The binder covers a stretch of beta strands and adjoining loop on a polyketide cyclase/dehydrase/lipid transport protein from Intrasporangiaceae, a surface that mixes hydrophobic and charged side chains. The binder is a nanobody, and residues are numbered sequentially along each chain. All structures here are computed, as is every judgment that a mutation helps, harms or preserves binding.

Target sequence: MVTVMRRFAFVDRWLLPARPGEVFEVLADVDGYPRWWPEVRSMRRIDDCRGTAVVRSRLPMNLHLQMTRETVDPDEGVLRVGIRGDLLGWAQWIVIDEGEGTAAVFTQEVEPAKRAWRAAASAAPVLGRHLLVRNHEAMMHSGRASLARYLRTGPAGPAGAG

Starting nanobody: QVQLVESGGGLVQAGDSLTLSCAASGRTKLTQAMGWFRQHPGKEREFVASIRLDDGITYYADSVKGRFTISRDDVKNMVYLQMNSLKPEDTAVYYCAASYVRWDLDSPDQYVYWGQGTQVTVSS

Folding the sequences together gives this model.
């Protein structure tokens, strides 16, 4: 790997025991992420195309993200957002019909924007990179298990809101 | 989904050239990179070459640099591997692969779709 220690490209495949349409609907419901994905601590809509989120995994740091809708394509199974704030880049779901179930493929290209984190990674970039990769892996492992459980039991009934 | 089908493998002699082709079909407009990997008997897949589809930047394994060339035809959704000055060490099953990301393309983990493979055998 050359000098791109600050750039992260993630690919994670979640195999889920639900229909592709059901998976797509849950992933497209951006307000719903905190209900099933513990590491998505909060989600707040600004308007039809923009929102903010706070994400925290195993590391003792909150990531404050601003997200902008780029693609919502139910026919191709694609959901994509641009990301700004503590991470700069994009994240994407591709929902694929596997016949007996569904693959939800998470793809992401990001750079940390937080100044202190970039400074720490500059001083010890291998350690900083390793910690971020481990943090991502933990969040994705948790998310896969949580979504599978959520799909099996269904979303909680509306708590007066739905 | 993306389906990948390799062709063009075969038996050749050392020093010969061979062109592998990879036909991509399905939801191909979402892919951002294509790559070639190879697997020697009893070993794990190893990186050969990759191409980023947005800007055409290519990467090669050191063992093939200068001898192999990856290229593409966006209209036909084809990716090619031109293999020149073939050596017996190039004998392997060659796989085409597709990725949604553009970085760390020498890692097989970055690739979501894989072809069935095509055998290349180089006799001395």

## Trial 1: Arg27Phe

The binder's Arg27, in CDR1, lies against the target's loop residue Glu76 and forms a salt bridge with it. The Arg27Phe variant is predicted to lose affinity. Phenylalanine finds no stable contact with the target, probably because an uncharged ring is a poor partner for a carboxylate. The starting design is retained.

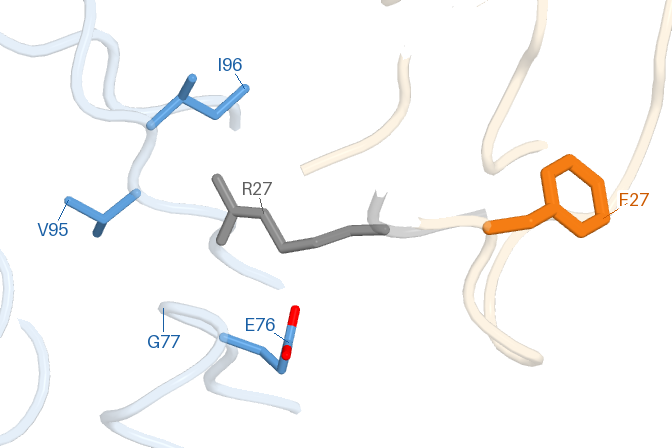
Arg27Phe near target Glu76 and Ile96, with the old side chain in gray, the new one in orange and target residues in blue. Each close-up shows one of several predicted models, with close polar atoms joined by dashes; some don't hold up in repeat predictions, and the text doesn't count them.

## Trial 2: Asp104Leu

The binder's Asp104, in CDR3, forms a salt bridge with target Arg129. For Asp104Leu, the computed binding verdict is unfavorable. Leucine settles against target Phe8 and Ala9, and neighboring contacts rearrange: binder Trp103 leaves Ala9, while binder Gln1 and Tyr113 leave target Ile96. Gains elsewhere apparently do not repay these losses and the missing charge pair, and the mutation is dropped.

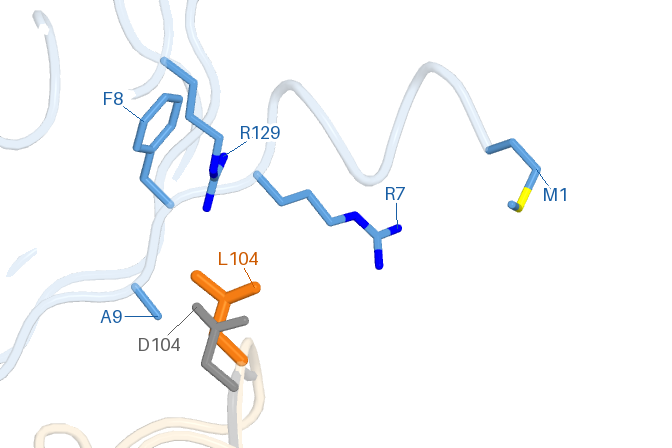
Asp104Leu with target Phe8, Ala9 and Arg129.

## Trial 3: Val101Ala

In CDR3, the binder's Val101 rests against target Ala9, Val11 and Glu109. Once Val101Ala is introduced, the predicted interaction weakens sharply. No reliable binding arrangement emerges. Alanine lacks two of valine's methyl groups, which suggests that filling this spot on the strands is important. Valine stays.

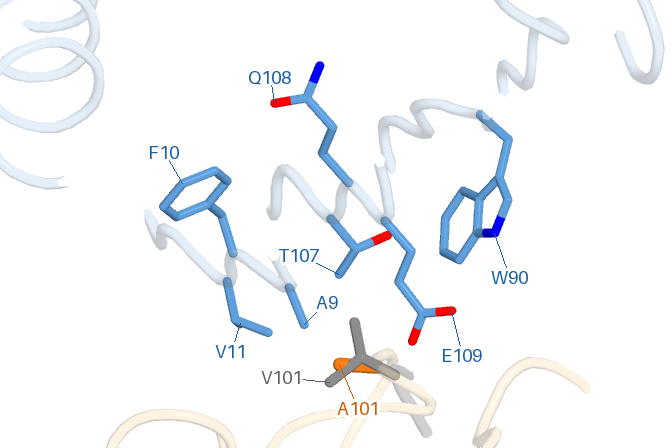
Val101Ala with target Ala9, Val11, Trp90 and Glu109.

## Trial 4: Arg102Asn/Gln110Trp

Both positions lie in CDR3. The binder's Arg102 makes a salt bridge and a backbone hydrogen bond with target Glu109, while its Gln110 hydrogen-bonds to the backbone of target Ala9. The Arg102Asn/Gln110Trp variant suffers a large predicted loss of affinity, cannot be placed convincingly on the target, and is discarded. The lost charge, the bulky indole or both could be responsible.

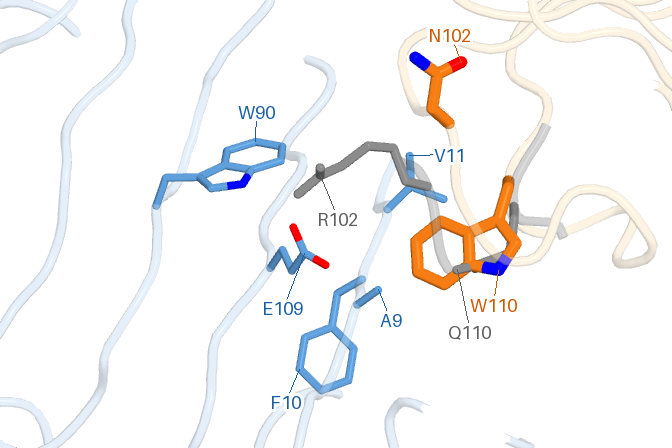
Arg102Asn/Gln110Trp with target Ala9, Val11 and Glu109.

## Trial 5: Arg27Lys/Gln110Met

The binder's Arg27 pairs with target Glu76, and its Gln110 bonds to the backbone of target Ala9. For Arg27Lys/Gln110Met, the predicted effect on binding is favorable. Lysine still lies against Glu76, though without the salt bridge, and methionine packs against Ala9. Binder Gln1 gains hydrogen bonding to Glu76, and binder Val101 reaches target Trp90. Nonpolar packing may suit the small Ala9, but this trial cannot divide the credit. The double mutant becomes the best design so far.

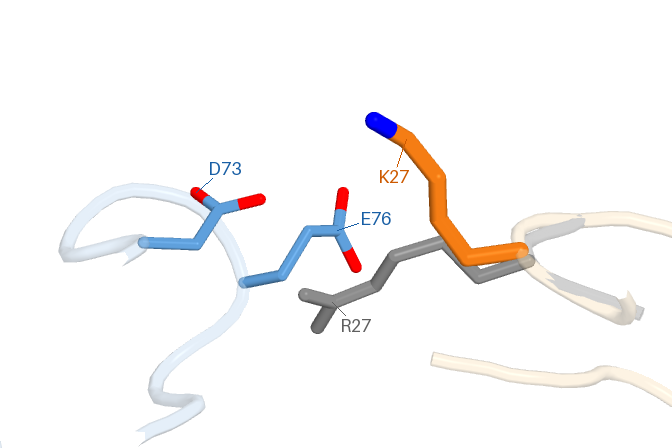
Arg27Lys near target Asp73 and Glu76, with the old binder superimposed on the new pose.

## Trial 6: Trp103Asn/Met110Leu

The binder's Trp103, in CDR3, covers target Arg7, Ala9 and Glu109, and its Met110 touches Ala9. With Trp103Asn/Met110Leu in place, the modelled interaction becomes much weaker. Asparagine hydrogen-bonds to Glu109 but gives up tryptophan's packing, while leucine contacts target Ala9, Phe10 and Val11. Lost nonpolar cover at 103 or an awkward branched side chain at 110 could explain the decline. Neither mutation is kept.

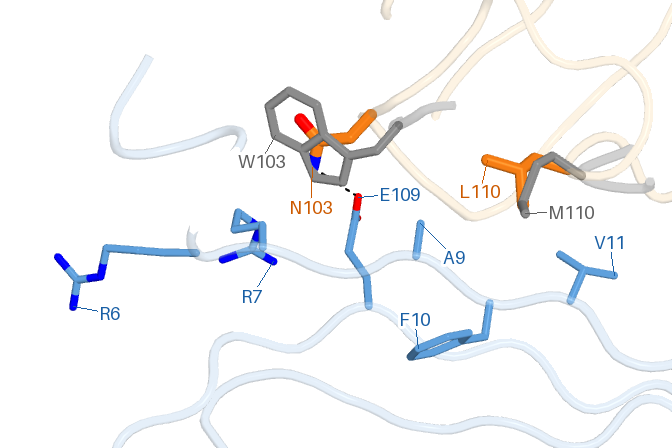
Trp103Asn/Met110Leu with target Arg7, Ala9, Val11 and Glu109.

## Trial 7: Trp103Leu

Here the binder's Trp103, lying over target Arg7, Ala9 and Glu109, is mutated alone. The Trp103Leu variant gains predicted affinity. Leucine keeps those partners and adds target Phe8, although binder Val101 loses touch with Glu109. A compact hydrophobic side chain seems to fit this strand better than a broad ring. Leu103 joins Lys27 and Met110 in the best design so far.

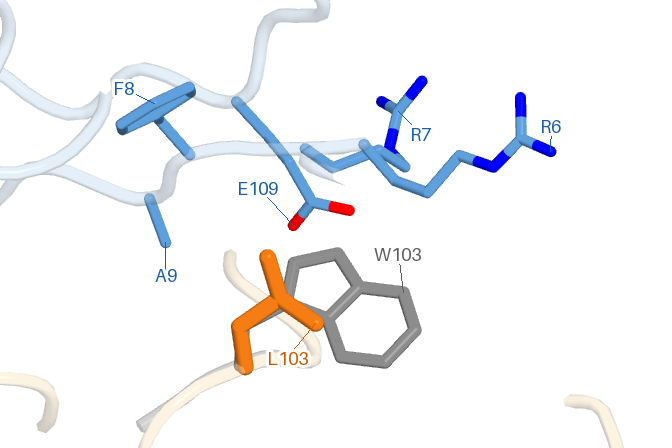
Trp103Leu with target Arg7, Phe8, Ala9 and Glu109.

## Trial 8: Tyr100Asn/Asp104Met

The binder's Tyr100, in CDR3, lies across target Gln92, Ile94 and Thr107, while its Asp104 now only grazes target Ala9. For Tyr100Asn/Asp104Met, the computed verdict is strongly unfavorable, and no dependable pose is found. Removing the well-packed ring is a plausible cause, but a nonpolar residue at 104 has already fared poorly, so either mutation may contribute. Both are dropped.

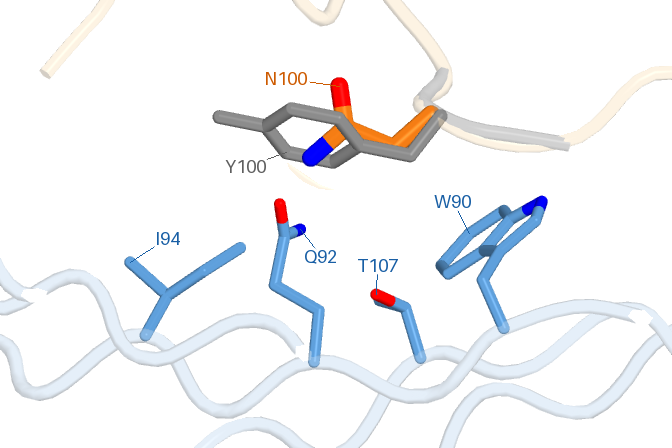
Tyr100Asn near target Gln92, Ile94 and Thr107, with the variant superimposed on the earlier design's pose.

## Trial 9: Asp109Tyr

In the best design so far, the backbone of binder Asp109, in CDR3, hydrogen-bonds to target Arg13. Once Asp109Tyr is introduced, the predicted interaction persists essentially unaltered. Tyrosine makes the same bond. A main-chain contact needs no particular side chain, which probably explains the tolerance. Aspartate is retained.

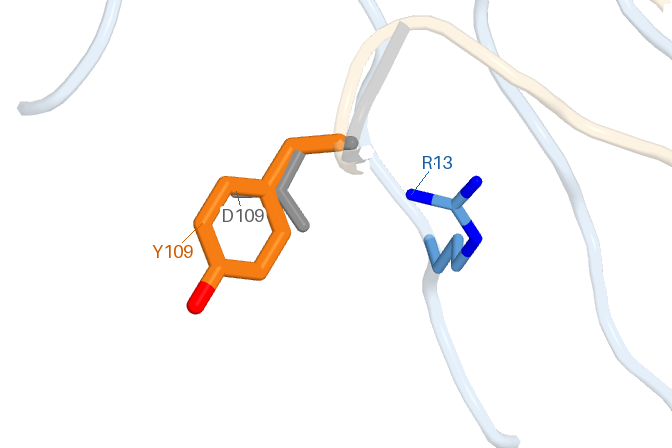
Asp109Tyr with target Arg13.

## Trial 10: Met110Gln

The binder's Met110 rests on target Ala9, and Met110Gln restores the starting residue. This variant is predicted to lose affinity. Glutamine recovers its hydrogen bond to the Ala9 backbone and binder Val101 regains target Val11, but binder Asp109 and Tyr111 lose their backbone bonds to target Arg13. The reversal isolates a benefit of methionine, which may hold this part of CDR3 where it can meet Arg13. Met110 stays.

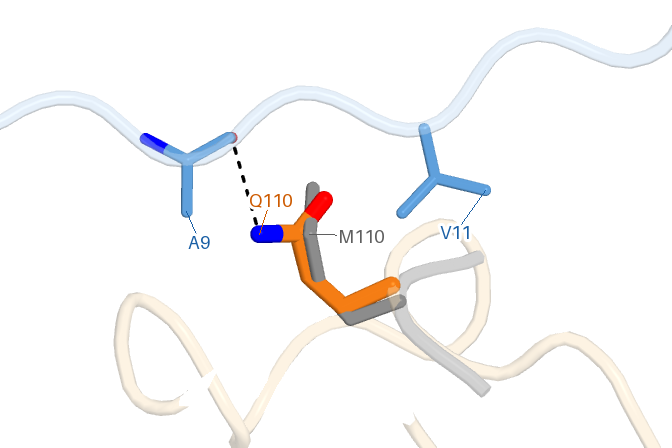
Met110Gln with target Ala9 and Val11.

## Trial 11: Val112Ile

Late in CDR3, the binder's Val112 contacts target Val105. For Val112Ile, the binding prediction is unfavorable. Isoleucine keeps Val105 and extends to target Thr107, while binder Tyr100 loses target Gln92. Because Tyr100 also rests on Thr107, the extra carbon may crowd it. Valine is kept.

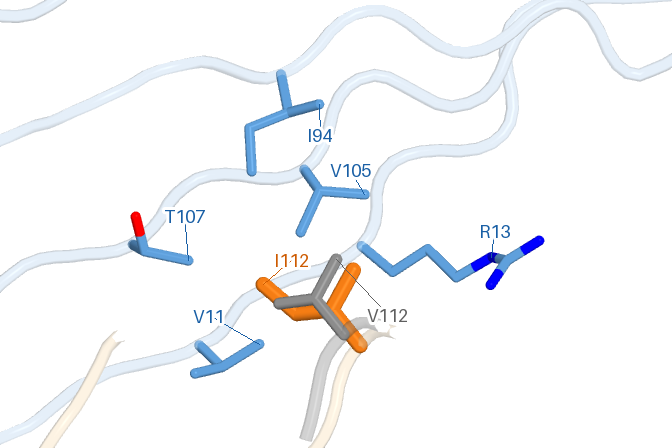
Val112Ile with target Ile94, Val105 and Thr107.

## Trial 12: Leu30Lys

The binder's Leu30, in CDR1, only brushes target Thr71, Arg80 and Gln92. With Leu30Lys, the modelled interaction remains about as strong. Lysine brings a positive charge near Arg80, but a flexible side chain at the rim can probably leave its charge in solvent at little cost. The mutation is not adopted.

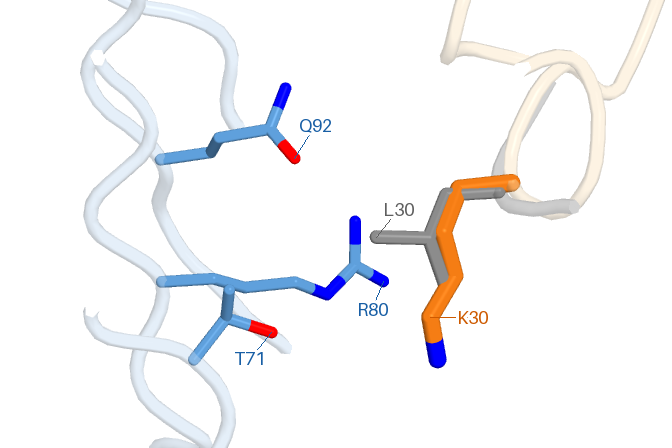
Leu30Lys with target Thr71, Arg80 and Gln92.

## Trial 13: Tyr113Arg

The binder's Tyr113, at the end of CDR3, makes only glancing contact with target Ile94. The Tyr113Arg variant shows a large drop in predicted affinity. Arginine forms a salt bridge with target Glu76, and the pose shifts. Binder Gln1 and Leu30 gain packing around Glu76, but binder Tyr100 leaves target Gln92 and Thr107, and binder Val101 leaves target Ala9. The new charge pair seems to come at the expense of the central packing, and tyrosine stays.

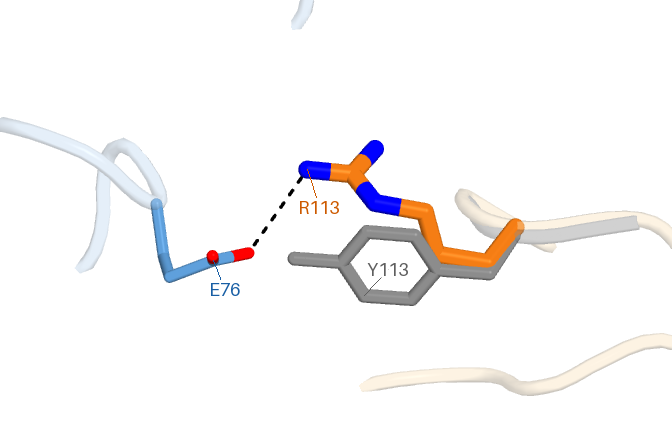
Tyr113Arg near target Glu76, with the old binder superimposed on the new pose.

## Trial 14: Leu30Ile/Leu103Pro

The binder's Leu30 skims target Thr71, Arg80 and Gln92, while its Leu103 sits against target Arg7, Phe8, Ala9 and Glu109. For Leu30Ile/Leu103Pro, the computed verdict is heavily unfavorable. Isoleucine just reaches Gln92, proline loses Arg7 and Phe8, and binder Asp109 no longer bonds to target Arg13. Proline, which is short and constrains the backbone, is the likelier cause given that position 30 tolerates lysine, though it is not tested alone. Both leucines remain.

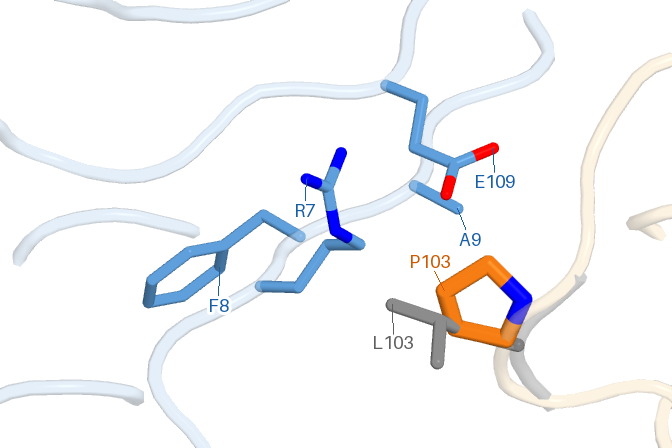
Leu103Pro with target Arg7, Phe8, Ala9 and Glu109.

## Trial 15: Tyr111Ile

The binder's Tyr111, in CDR3, hydrogen-bonds through its backbone to target Arg13. Once Tyr111Ile is introduced, the predicted interaction weakens greatly. The bond survives, and binder Gln1 and Val101 even gain contacts, although binder Leu103 loses target Phe8. These changes do not explain so large a decline; the ring may help shape the loop itself. Tyrosine is retained.

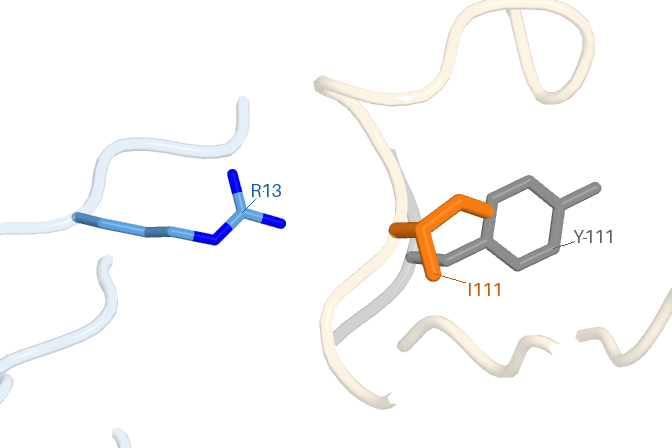
Tyr111Ile with target Arg13.

## Trial 16: Tyr100Trp

The binder's Tyr100 spans target Gln92, Ile94 and Thr107. The Tyr100Trp variant is predicted to bind far more weakly. Tryptophan keeps Ile94 and Thr107 but trades Gln92 for target Val105, which binder Val112 no longer touches. Binder Asp109 also loses its bond to target Arg13. The larger ring appears to displace its neighbors, and the mutation is dropped.

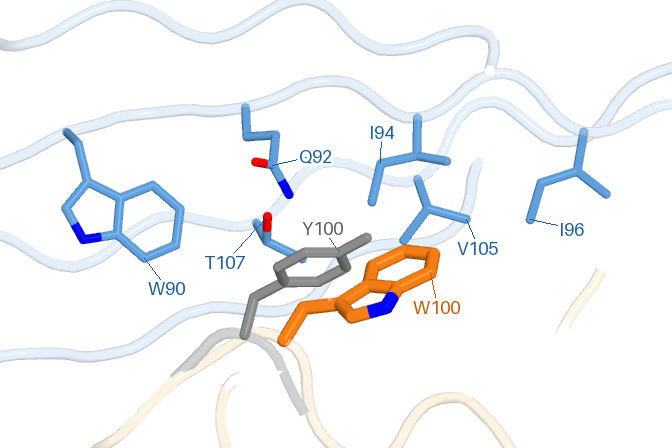
Tyr100Trp with target Gln92, Ile94, Val105 and Thr107.

## What the target wants

The best design overall comes from trial 7 and carries Arg27Lys/Trp103Leu/Gln110Met. It is predicted to bind far better than the starting nanobody, with a confidently modelled interface.

Final nanobody: QVQLVESGGGLVQAGDSLTLSCAASGKTKLTQAMGWFRQHPGKEREFVASIRLDDGITYYADSVKGRFTISRDDVKNMVYLQMNSLKPEDTAVYYCAASYVRLDLDSPDMYVYWGQGTQVTVSS

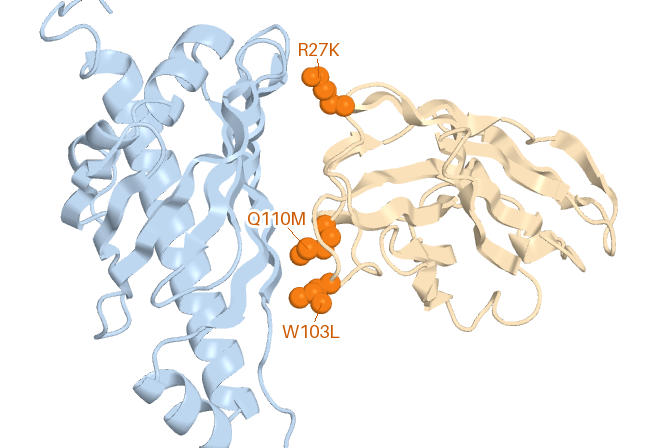
The whole final complex, with the target in pale blue, the binder in pale orange and side chains that differ from the start as orange spheres.

The predictions favor a CDR3 that lays closely sized, largely hydrophobic side chains across the target's strands. Binder Tyr100 covers target Gln92, Ile94 and Thr107, with binder Val112 on neighboring target Val105. Around target Ala9, the preferred binder residues are valine at 101, leucine at 103 and methionine at 110.

Polar contacts complete the modelled interface. The backbone of binder Arg102 bonds to target Glu109, and those of binder Asp109 and Tyr111 bond to target Arg13. Target Glu76 meets binder Gln1 and Lys27, and a long, basic side chain appears to suit position 27. Binder positions 30 and 109 each tolerate a very different residue.

The predictions argue against shrinking the binder's Val101, enlarging Tyr100 or Val112, placing phenylalanine at 27 or leucine at 104, and replacing Tyr111 with isoleucine or Tyr113 with arginine. On this surface, a new hydrogen bond or salt bridge is not expected to pay if it disturbs the packing along the strands.